# Design review: antibody Fv variants against a virion structural protein

The target is a virion structural protein.

Target sequence: MSLTYSEMIRGQLLTATPTSYYSAPTNASASIQAVTANNPTGAAVVVDLYKVPSGSAADGTTKIASRTVPAGTTVTLFDALNHKLQSGTALFAAGNGCGLNVSGVEYIPE

Starting Fv, numbered sequentially along each chain: VH: QVQLVQSGAEVKKPGASVKVSCKAFGYTFTDDIIHWVRQAPGQGLEWVGWIFPELGYTRYAQKFQGRVTMTRDTSISTAYMELSRLRSDDTAVYYCAREYVGGESGFDSWGQGTMVTVSS VL: DIQMTQSPSSVSASVGDRVTIACQASQYIDDRLNWYQQRPGKAPQLLIYKASSLESGVPSRFSGSGSGTDFTLTINSLQPEDFATYYCQQYFLQSLTFGGGTKLEIK

The predicted pose of the binder on its target:
Amino acid sequence: MSLTYSEMIRGQLLTATPTSYYSAPTNASASIQAVTANNPTGAAVVVDLYKVPSGSAADGTTKIASRTVPAGTTVTLFDALNHKLQSGTALFAAGNGCGLNVSGVEYIPE
Amino acid sequence: QVQLVQSGAEVKKPGASVKVSCKAFGYTFTDDIIHWVRQAPGQGLEWVGWIFPELGYTRYAQKFQGRVTMTRDTSISTAYMELSRLRSDDTAVYYCAREYVGGESGFDSWGQGTMVTVSS
Amino acid sequence: DIQMTQSPSSVSASVGDRVTIACQASQYIDDRLNWYQQRPGKAPQLLIYKASSLESGVPSRFSGSGSGTDFTLTINSLQPEDFATYYCQQYFLQSLTFGGGTKLEIK
């Protein structure tokens, strides 16, 4: 087994549409360790994060965090911390105009 | 239905303070942003600031920095704006307005306004 | 702060006319612009958000367009209830600003 620190989502500008920005690699699983959302706009934005297994969709059943980020602030999406992703599981996000950063670890068994 | 109900008109002397209340109905008070906007007689709209009731976070327009304080009481779904060291040019109608979060949907509900008159 | 310049400051028009109102930002604001209507003695009401999206319950004769720095509000087939003052408002920066307003008078 090897463990690698990962910038799972690297400074991503979000749109209003839930969009995939990370998938756990083939033969790897992943663990989320830090998630921050920054809102540089003049309006409050809800930032949503989804953990979406292969064959699933970004919807209410896969949403793992939803936080209001007031204008000009940065918040932690702490409900997403320590979530595990199996190989092929994706992170989708939405939050128009916000910047999202996610880091964690990737595990390669064997 | 979303409704914002403000406290009644105030008459103040220069140098005093005023505190206007804004009680929210018909939605979860802590979910959305409350803005304060003022309008001097015959003039346009001027943004004063906002409060996010869930966290108590505030942002004020620079013109009002140091003179305005926005607070809330989540137990009674009420936001407050206090303006200190009043001057005659602070005479205006003060509105509270809700920004519905999650849609970039502007200020979709407004209070009826509170007239604050500052006279010597 | 971003300065929002509205023109004209007032306009007179007849019922049935098409009216356009301009709003110009002092810098790039993408599509982060709202339009409000304020009838005399009333609080403002949201008409359009995100430059072109019509608020629920607003008649389809209202439309908004533009991005960047130049925006317009258009009223097709003007009605008597449209007598009001109209304000644009940017939310691109955290310090929100309104335009100076455009008063629409019905002939």

All structures and outcomes here are computational predictions, not measurements.

## Light-chain Y91K

Our model suggests that light-chain Y91K severely hinders recognition of the target. In the starting design, the first parent, Tyr91 of CDR-L3 rests against target Gly42 and Ala43 and shares a backbone hydrogen bond with Gly42. The variant cannot be placed reliably on the target. Lysine could make the same backbone bond, so the likely cost is trading a broad ring for a flexible, charged chain beside small, uncharged residues. Tyr91 stays.

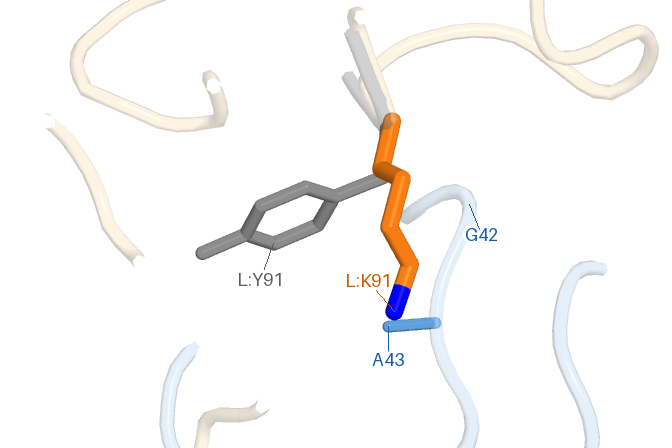
Light-chain Y91K is overlaid on the parent's pose, with the old side chain in gray, the new one in orange and target Gly42 and Ala43 in blue. In every panel, a dashed line is a polar contact in that particular model; the description keeps to bonds found in a majority of the models.

## Heavy-chain W50R and Y57I

Under heavy-chain W50R and Y57I, predicted binding is far worse. In the parent's CDR-H2, Trp50 lies against target Pro70 and Ala71, while Tyr57 only grazes Pro70 and Thr73. The variant yields no trustworthy complex. Replacing an indole with a charge on this nonpolar patch is a plausible cause, although the pair does not separate the edits. The parent is unchanged.

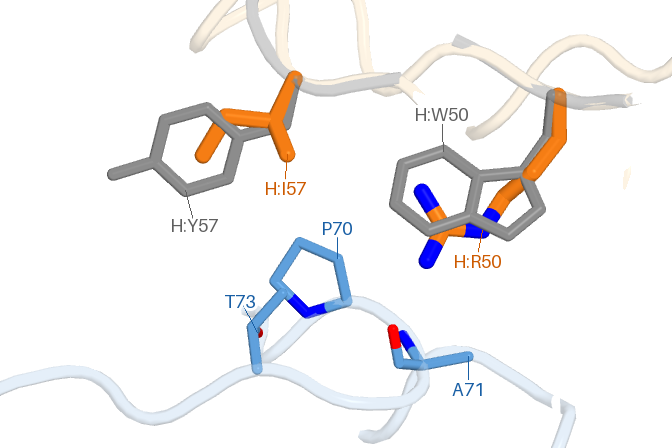
Heavy-chain W50R and Y57I are overlaid on the parent's pose beside target Pro70, Ala71 and Thr73.

## Heavy-chain R59Q and E99W

Heavy-chain R59Q and E99W are evaluated together, and the computed call is unfavorable. In the parent, Glu99 of CDR-H3 contacts target Ala43 and hydrogen-bonds to the backbone of Ala44, while heavy-chain Arg59 just reaches target Ala71 and Gly72. The variant's placement is uncertain. Tryptophan is bulky and cannot accept a hydrogen bond as glutamate does, which may explain the loss, but R59Q could contribute. Neither edit is kept.

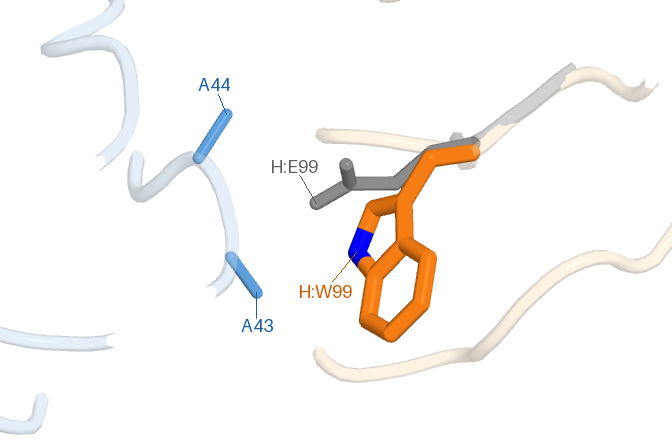
Heavy-chain E99W is shown with target Ala43 and Ala44.

## Heavy-chain R59Q and E99D

With heavy-chain R59Q and E99D, the Fv is predicted to bind much more weakly than the parent. No dependable binding geometry emerges. Aspartate keeps the charge of Glu99 but is one carbon shorter, so it may fall short of the target's Ala44 backbone. Both variants at position 99 also replace the peripheral Arg59, which clouds attribution, but keeping the negative charge evidently does not rescue the pair. The parent stands.

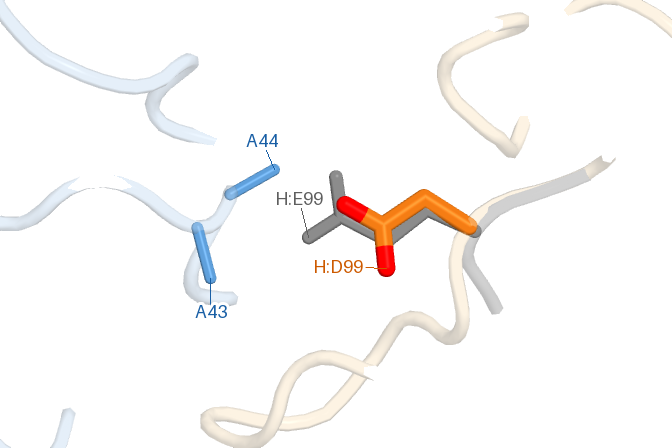
Heavy-chain E99D is overlaid on the parent's pose near target Ala43 and Ala44.

## Light-chain L96W

What is modeled here is light-chain L96W, and it appears to impair binding greatly. The parent's Leu96, in CDR-L3, sits against target Gly42, and the tryptophan variant has no reliable placement. A glycine lets the target loop approach closely, probably leaving too little room for an indole. Leu96 stays.

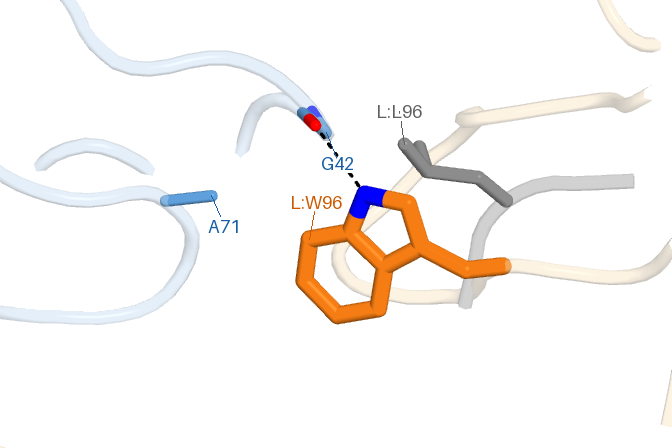
Light-chain L96W is shown with target Gly42 and Ala71.

## Heavy-chain I33P and F52R

The predicted binding outcome for heavy-chain I33P and F52R, compared with the parent, is a large loss. Ile33 of CDR-H1 normally meets target Ala44, and Phe52 of CDR-H2 covers target Thr68 and Pro70. The new contacts cannot be assigned with confidence. Proline may distort the backbone, and arginine brings charge to a largely nonpolar contact, so either could be responsible. Both are dropped.

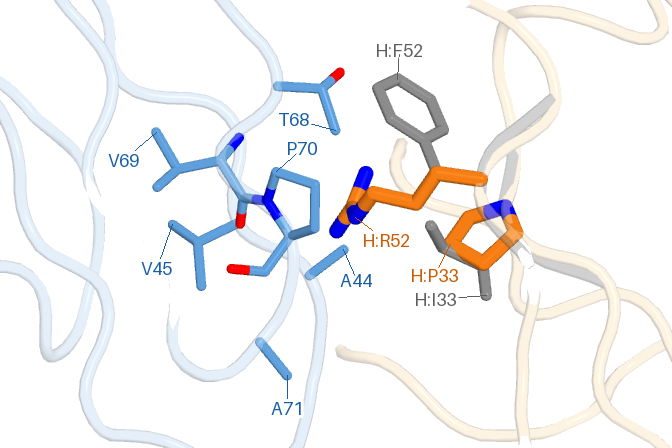
Heavy-chain I33P and F52R are overlaid on the parent's pose, with target residues including Ala44, Thr68 and Pro70.

## Heavy-chain F52L and light-chain L93Y

Our model suggests that heavy-chain F52L with light-chain L93Y hinders recognition of the target. The edits remove the ring over target Thr68 and Pro70 and enlarge a CDR-L3 residue that only skims target Thr41 and Gly42. The resulting complex is too uncertain to read. Leucine may cover the proline less well than phenylalanine does, though the tyrosine could also be at fault. Neither is carried forward.

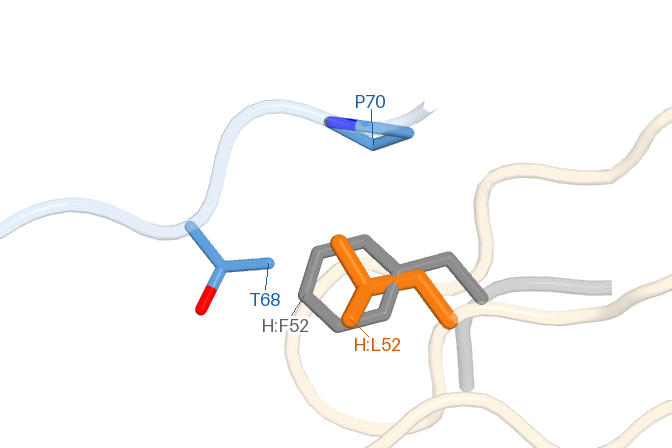
Heavy-chain F52L is shown with target Thr68 and Pro70.

## Heavy-chain V101L

Under heavy-chain V101L, modeled binding is far worse. Val101 of CDR-H3 nestles among target Ala44, Val46 and Thr68 in the parent, whereas the variant finds no convincing fit. Both side chains are hydrophobic, which points to shape: the site seems to suit compact valine better than a longer residue. Val101 stays.

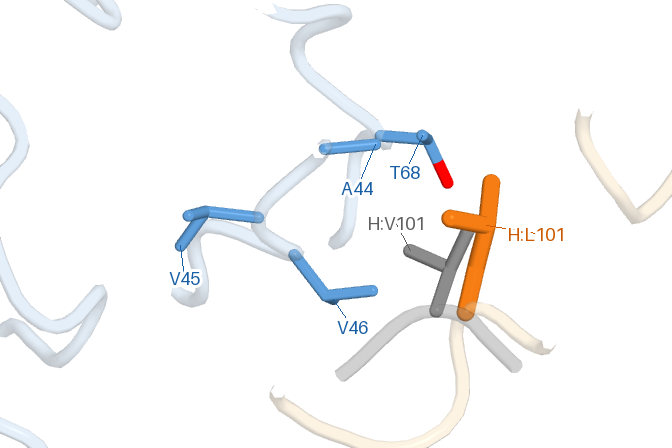
Heavy-chain V101L is shown with target Ala44, Val45, Val46 and Thr68.

## Light-chain F92D and Q94D

Light-chain F92D and Q94D are evaluated as a pair, and the predicted effect on binding is strongly unfavorable. In the parent's CDR-L3, Phe92 brushes target Pro40, Thr41 and Gly42, while Gln94 hydrogen-bonds to the Pro40 backbone and contacts target Gly72. The variant's position is unresolved. Carboxylates are probably costly to bury against these uncharged loops, but each edit's share is unknown. Both are discarded.

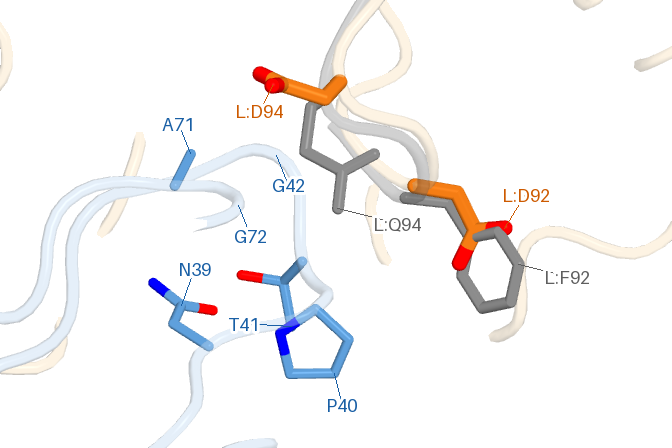
Light-chain F92D and Q94D are overlaid on the parent's pose, with target residues including Pro40, Thr41, Gly42 and Gly72.

## Heavy-chain Y57I and light-chain L93S

With heavy-chain Y57I and light-chain L93S, the Fv is expected to bind more strongly than the parent. Tyr57's glancing contact with target Pro70 and Thr73 gives way to an isoleucine with no consistent partner. Ser93, like the leucine before it, only skims target Thr41 and Gly42. Elsewhere, heavy-chain Arg59 now settles against target Gly72.

Smaller side chains at the rim may let neighbors seat better, but the contacts do not clearly explain the gain, and neither edit can take the credit alone. This variant becomes the parent.

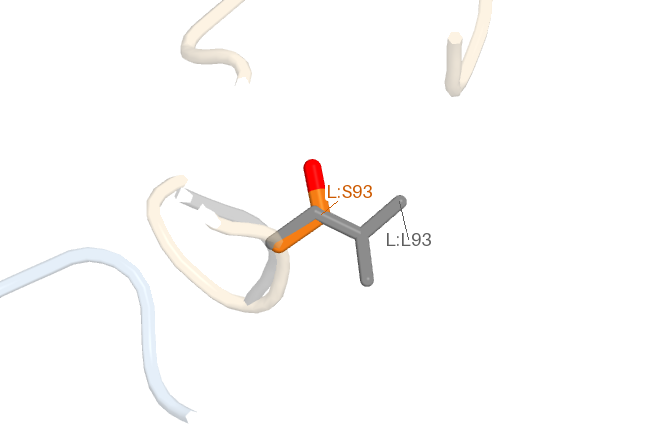
Light-chain L93S is shown with no target residue near enough to be drawn.

## Heavy-chain V101L and light-chain Q94D

Modeled next are heavy-chain V101L and light-chain Q94D, which appear to impair binding severely. In the new parent, Val101 contacts target Ala44 and Thr68, and Gln94 still engages target Pro40 and Gly72. No reliable arrangement is found for the variant. V101L is already very damaging alone in the starting design, so this result says little about Asp94. Neither edit is kept.

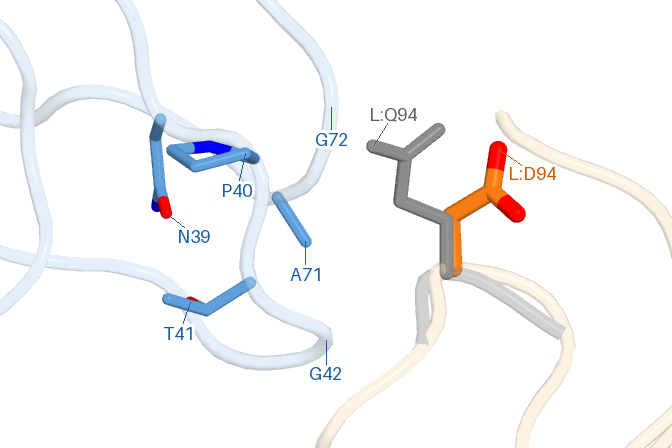
Light-chain Q94D is overlaid on the parent's pose, with target residues including Pro40, Ala71 and Gly72.

## Light-chain Q94A

The predicted binding outcome for light-chain Q94A, relative to the parent, is a large gain. Gln94's hydrogen bond to the target Pro40 backbone and its contact with Gly72 disappear, and Ala94 rests against target Ala71 instead. Heavy-chain Trp50 gains contact with target Thr73, while heavy-chain Arg59 loses its contact with Gly72.

A methyl group plausibly lets this target loop sit more snugly. A hydrogen bond can be worth less than the cost of fitting a long polar side chain and stripping away its water. This variant becomes the parent.

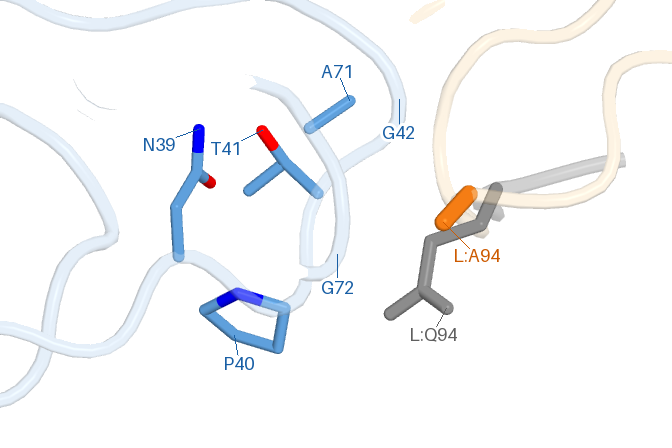
Light-chain Q94A is shown with target residues including Pro40, Ala71 and Gly72.

## Heavy-chain F52Y

Our model suggests that heavy-chain F52Y hinders recognition of the target. Tyr52 covers target Thr68 and Pro70 just as Phe52 does, so the contacts do not account for the decline. The added hydroxyl may lack a suitable partner. Phe52 stays.

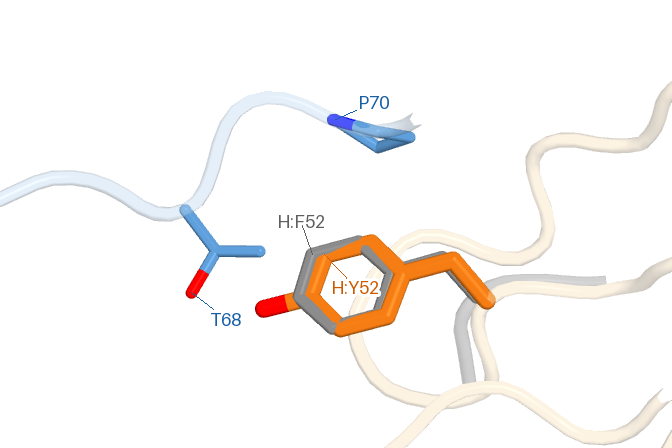
Heavy-chain F52Y is shown with target Thr68 and Pro70.

## Heavy-chain L55E

Under heavy-chain L55E, predicted binding is better. Leu55 in CDR-H2 has no lasting contact with the target, whereas Glu55 forms a salt bridge with Arg67 on a target strand. The gain probably comes from giving an idle position a charge with a complementary partner in reach. The edit joins the parent.

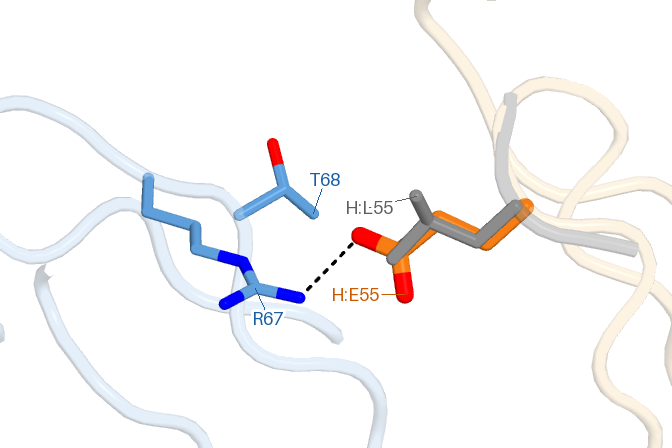
Heavy-chain L55E is shown with target Arg67 and Thr68.

## Heavy-chain W50L

Heavy-chain W50L is evaluated for its effect on binding, and the computed call is strongly unfavorable. Trp50 spans target Pro70, Ala71 and Thr73, but Leu50 only grazes Pro70 and Ala71. Heavy-chain Arg59 regains target Gly72 without making up the difference. Hydrophobicity alone seems insufficient here, and a need for the indole's broad face also fits the earlier pair containing W50R. Trp50 stays.

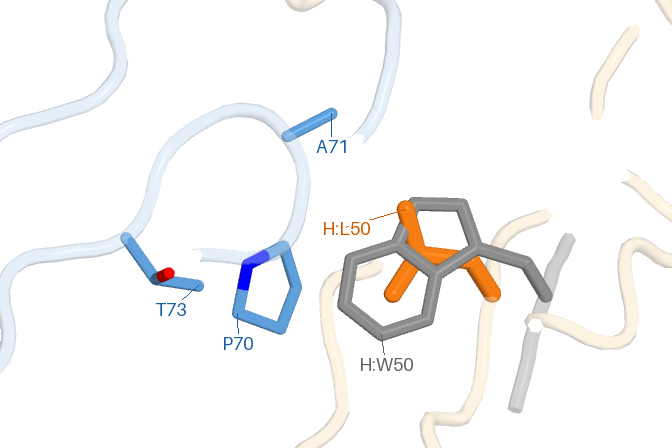
Heavy-chain W50L is shown with target Pro70, Ala71 and Thr73.

## Heavy-chain V101Y

With heavy-chain V101Y, the Fv is predicted to bind far more weakly than the parent. Tyr101 reaches target Val46 but gives up valine's contacts with Ala44 and Thr68. As with leucine, the larger side chain seems unable to occupy the space that valine fills. The edit is dropped.

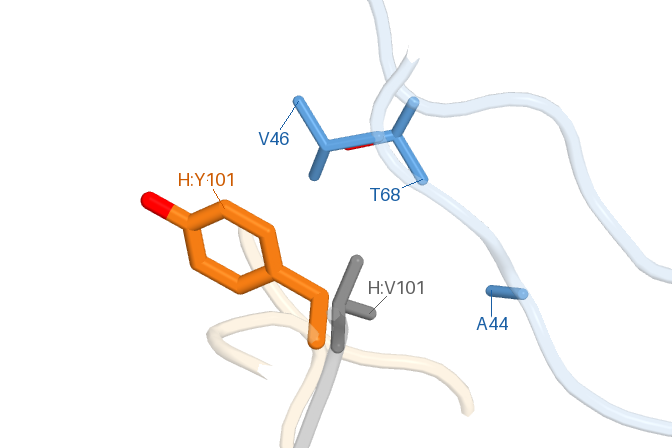
Heavy-chain V101Y is shown with target Ala44, Val46 and Thr68.

## Heavy-chain L55E and Y57I with light-chain L93S and Q94A

The best design overall carries these four edits and ranks far above the start, with a confidently predicted interface.

Final sequence: VH: QVQLVQSGAEVKKPGASVKVSCKAFGYTFTDDIIHWVRQAPGQGLEWVGWIFPEEGITRYAQKFQGRVTMTRDTSISTAYMELSRLRSDDTAVYYCAREYVGGESGFDSWGQGTMVTVSS VL: DIQMTQSPSSVSASVGDRVTIACQASQYIDDRLNWYQQRPGKAPQLLIYKASSLESGVPSRFSGSGSGTDFTLTINSLQPEDFATYYCQQYFSASLTFGGGTKLEIK

In this complex, heavy-chain Ile57 lies against target Pro70, and light-chain Ser93 shares a backbone hydrogen bond with target Gly42. Neither interaction is established when those edits first enter.

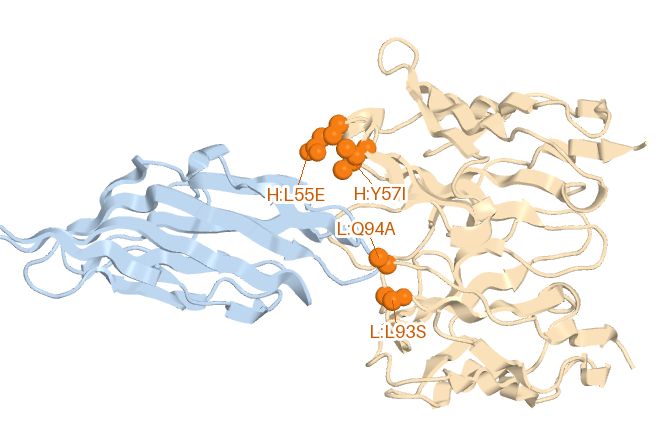
The whole final complex is shown with the target in pale blue, the Fv in pale orange and side chains that differ from the start as orange spheres.

## What this target wants from a binder

The predictions favor close, mostly nonpolar packing around two target stretches. Along Thr68 to Thr73, they favor a broad indole at heavy-chain Trp50, a plain aromatic ring at heavy-chain Phe52 and a small side chain at light-chain Ala94. Along Thr41 to Ala44, they favor the ring of light-chain Tyr91, the moderate bulk of light-chain Leu96 and the compact shape of heavy-chain Val101. Heavy-chain Ile33 adds hydrophobic contact there, though its role is not isolated.

Charge is favored where it has a partner: heavy-chain Glu55 with target Arg67, and probably heavy-chain Glu99 with the target Ala44 backbone. Heavy-chain Glu104 hydrogen-bonds to target Asn96 and light-chain Arg32 contacts target Thr41, but both remain untested. At the rim, heavy-chain Ile57 and light-chain Ser93 are supported only as a pair.

The predictions argue against enlarging heavy-chain Val101 or light-chain Leu96, shrinking heavy-chain Trp50, adding a hydroxyl to heavy-chain Phe52, and replacing the central aromatic residues with charged ones.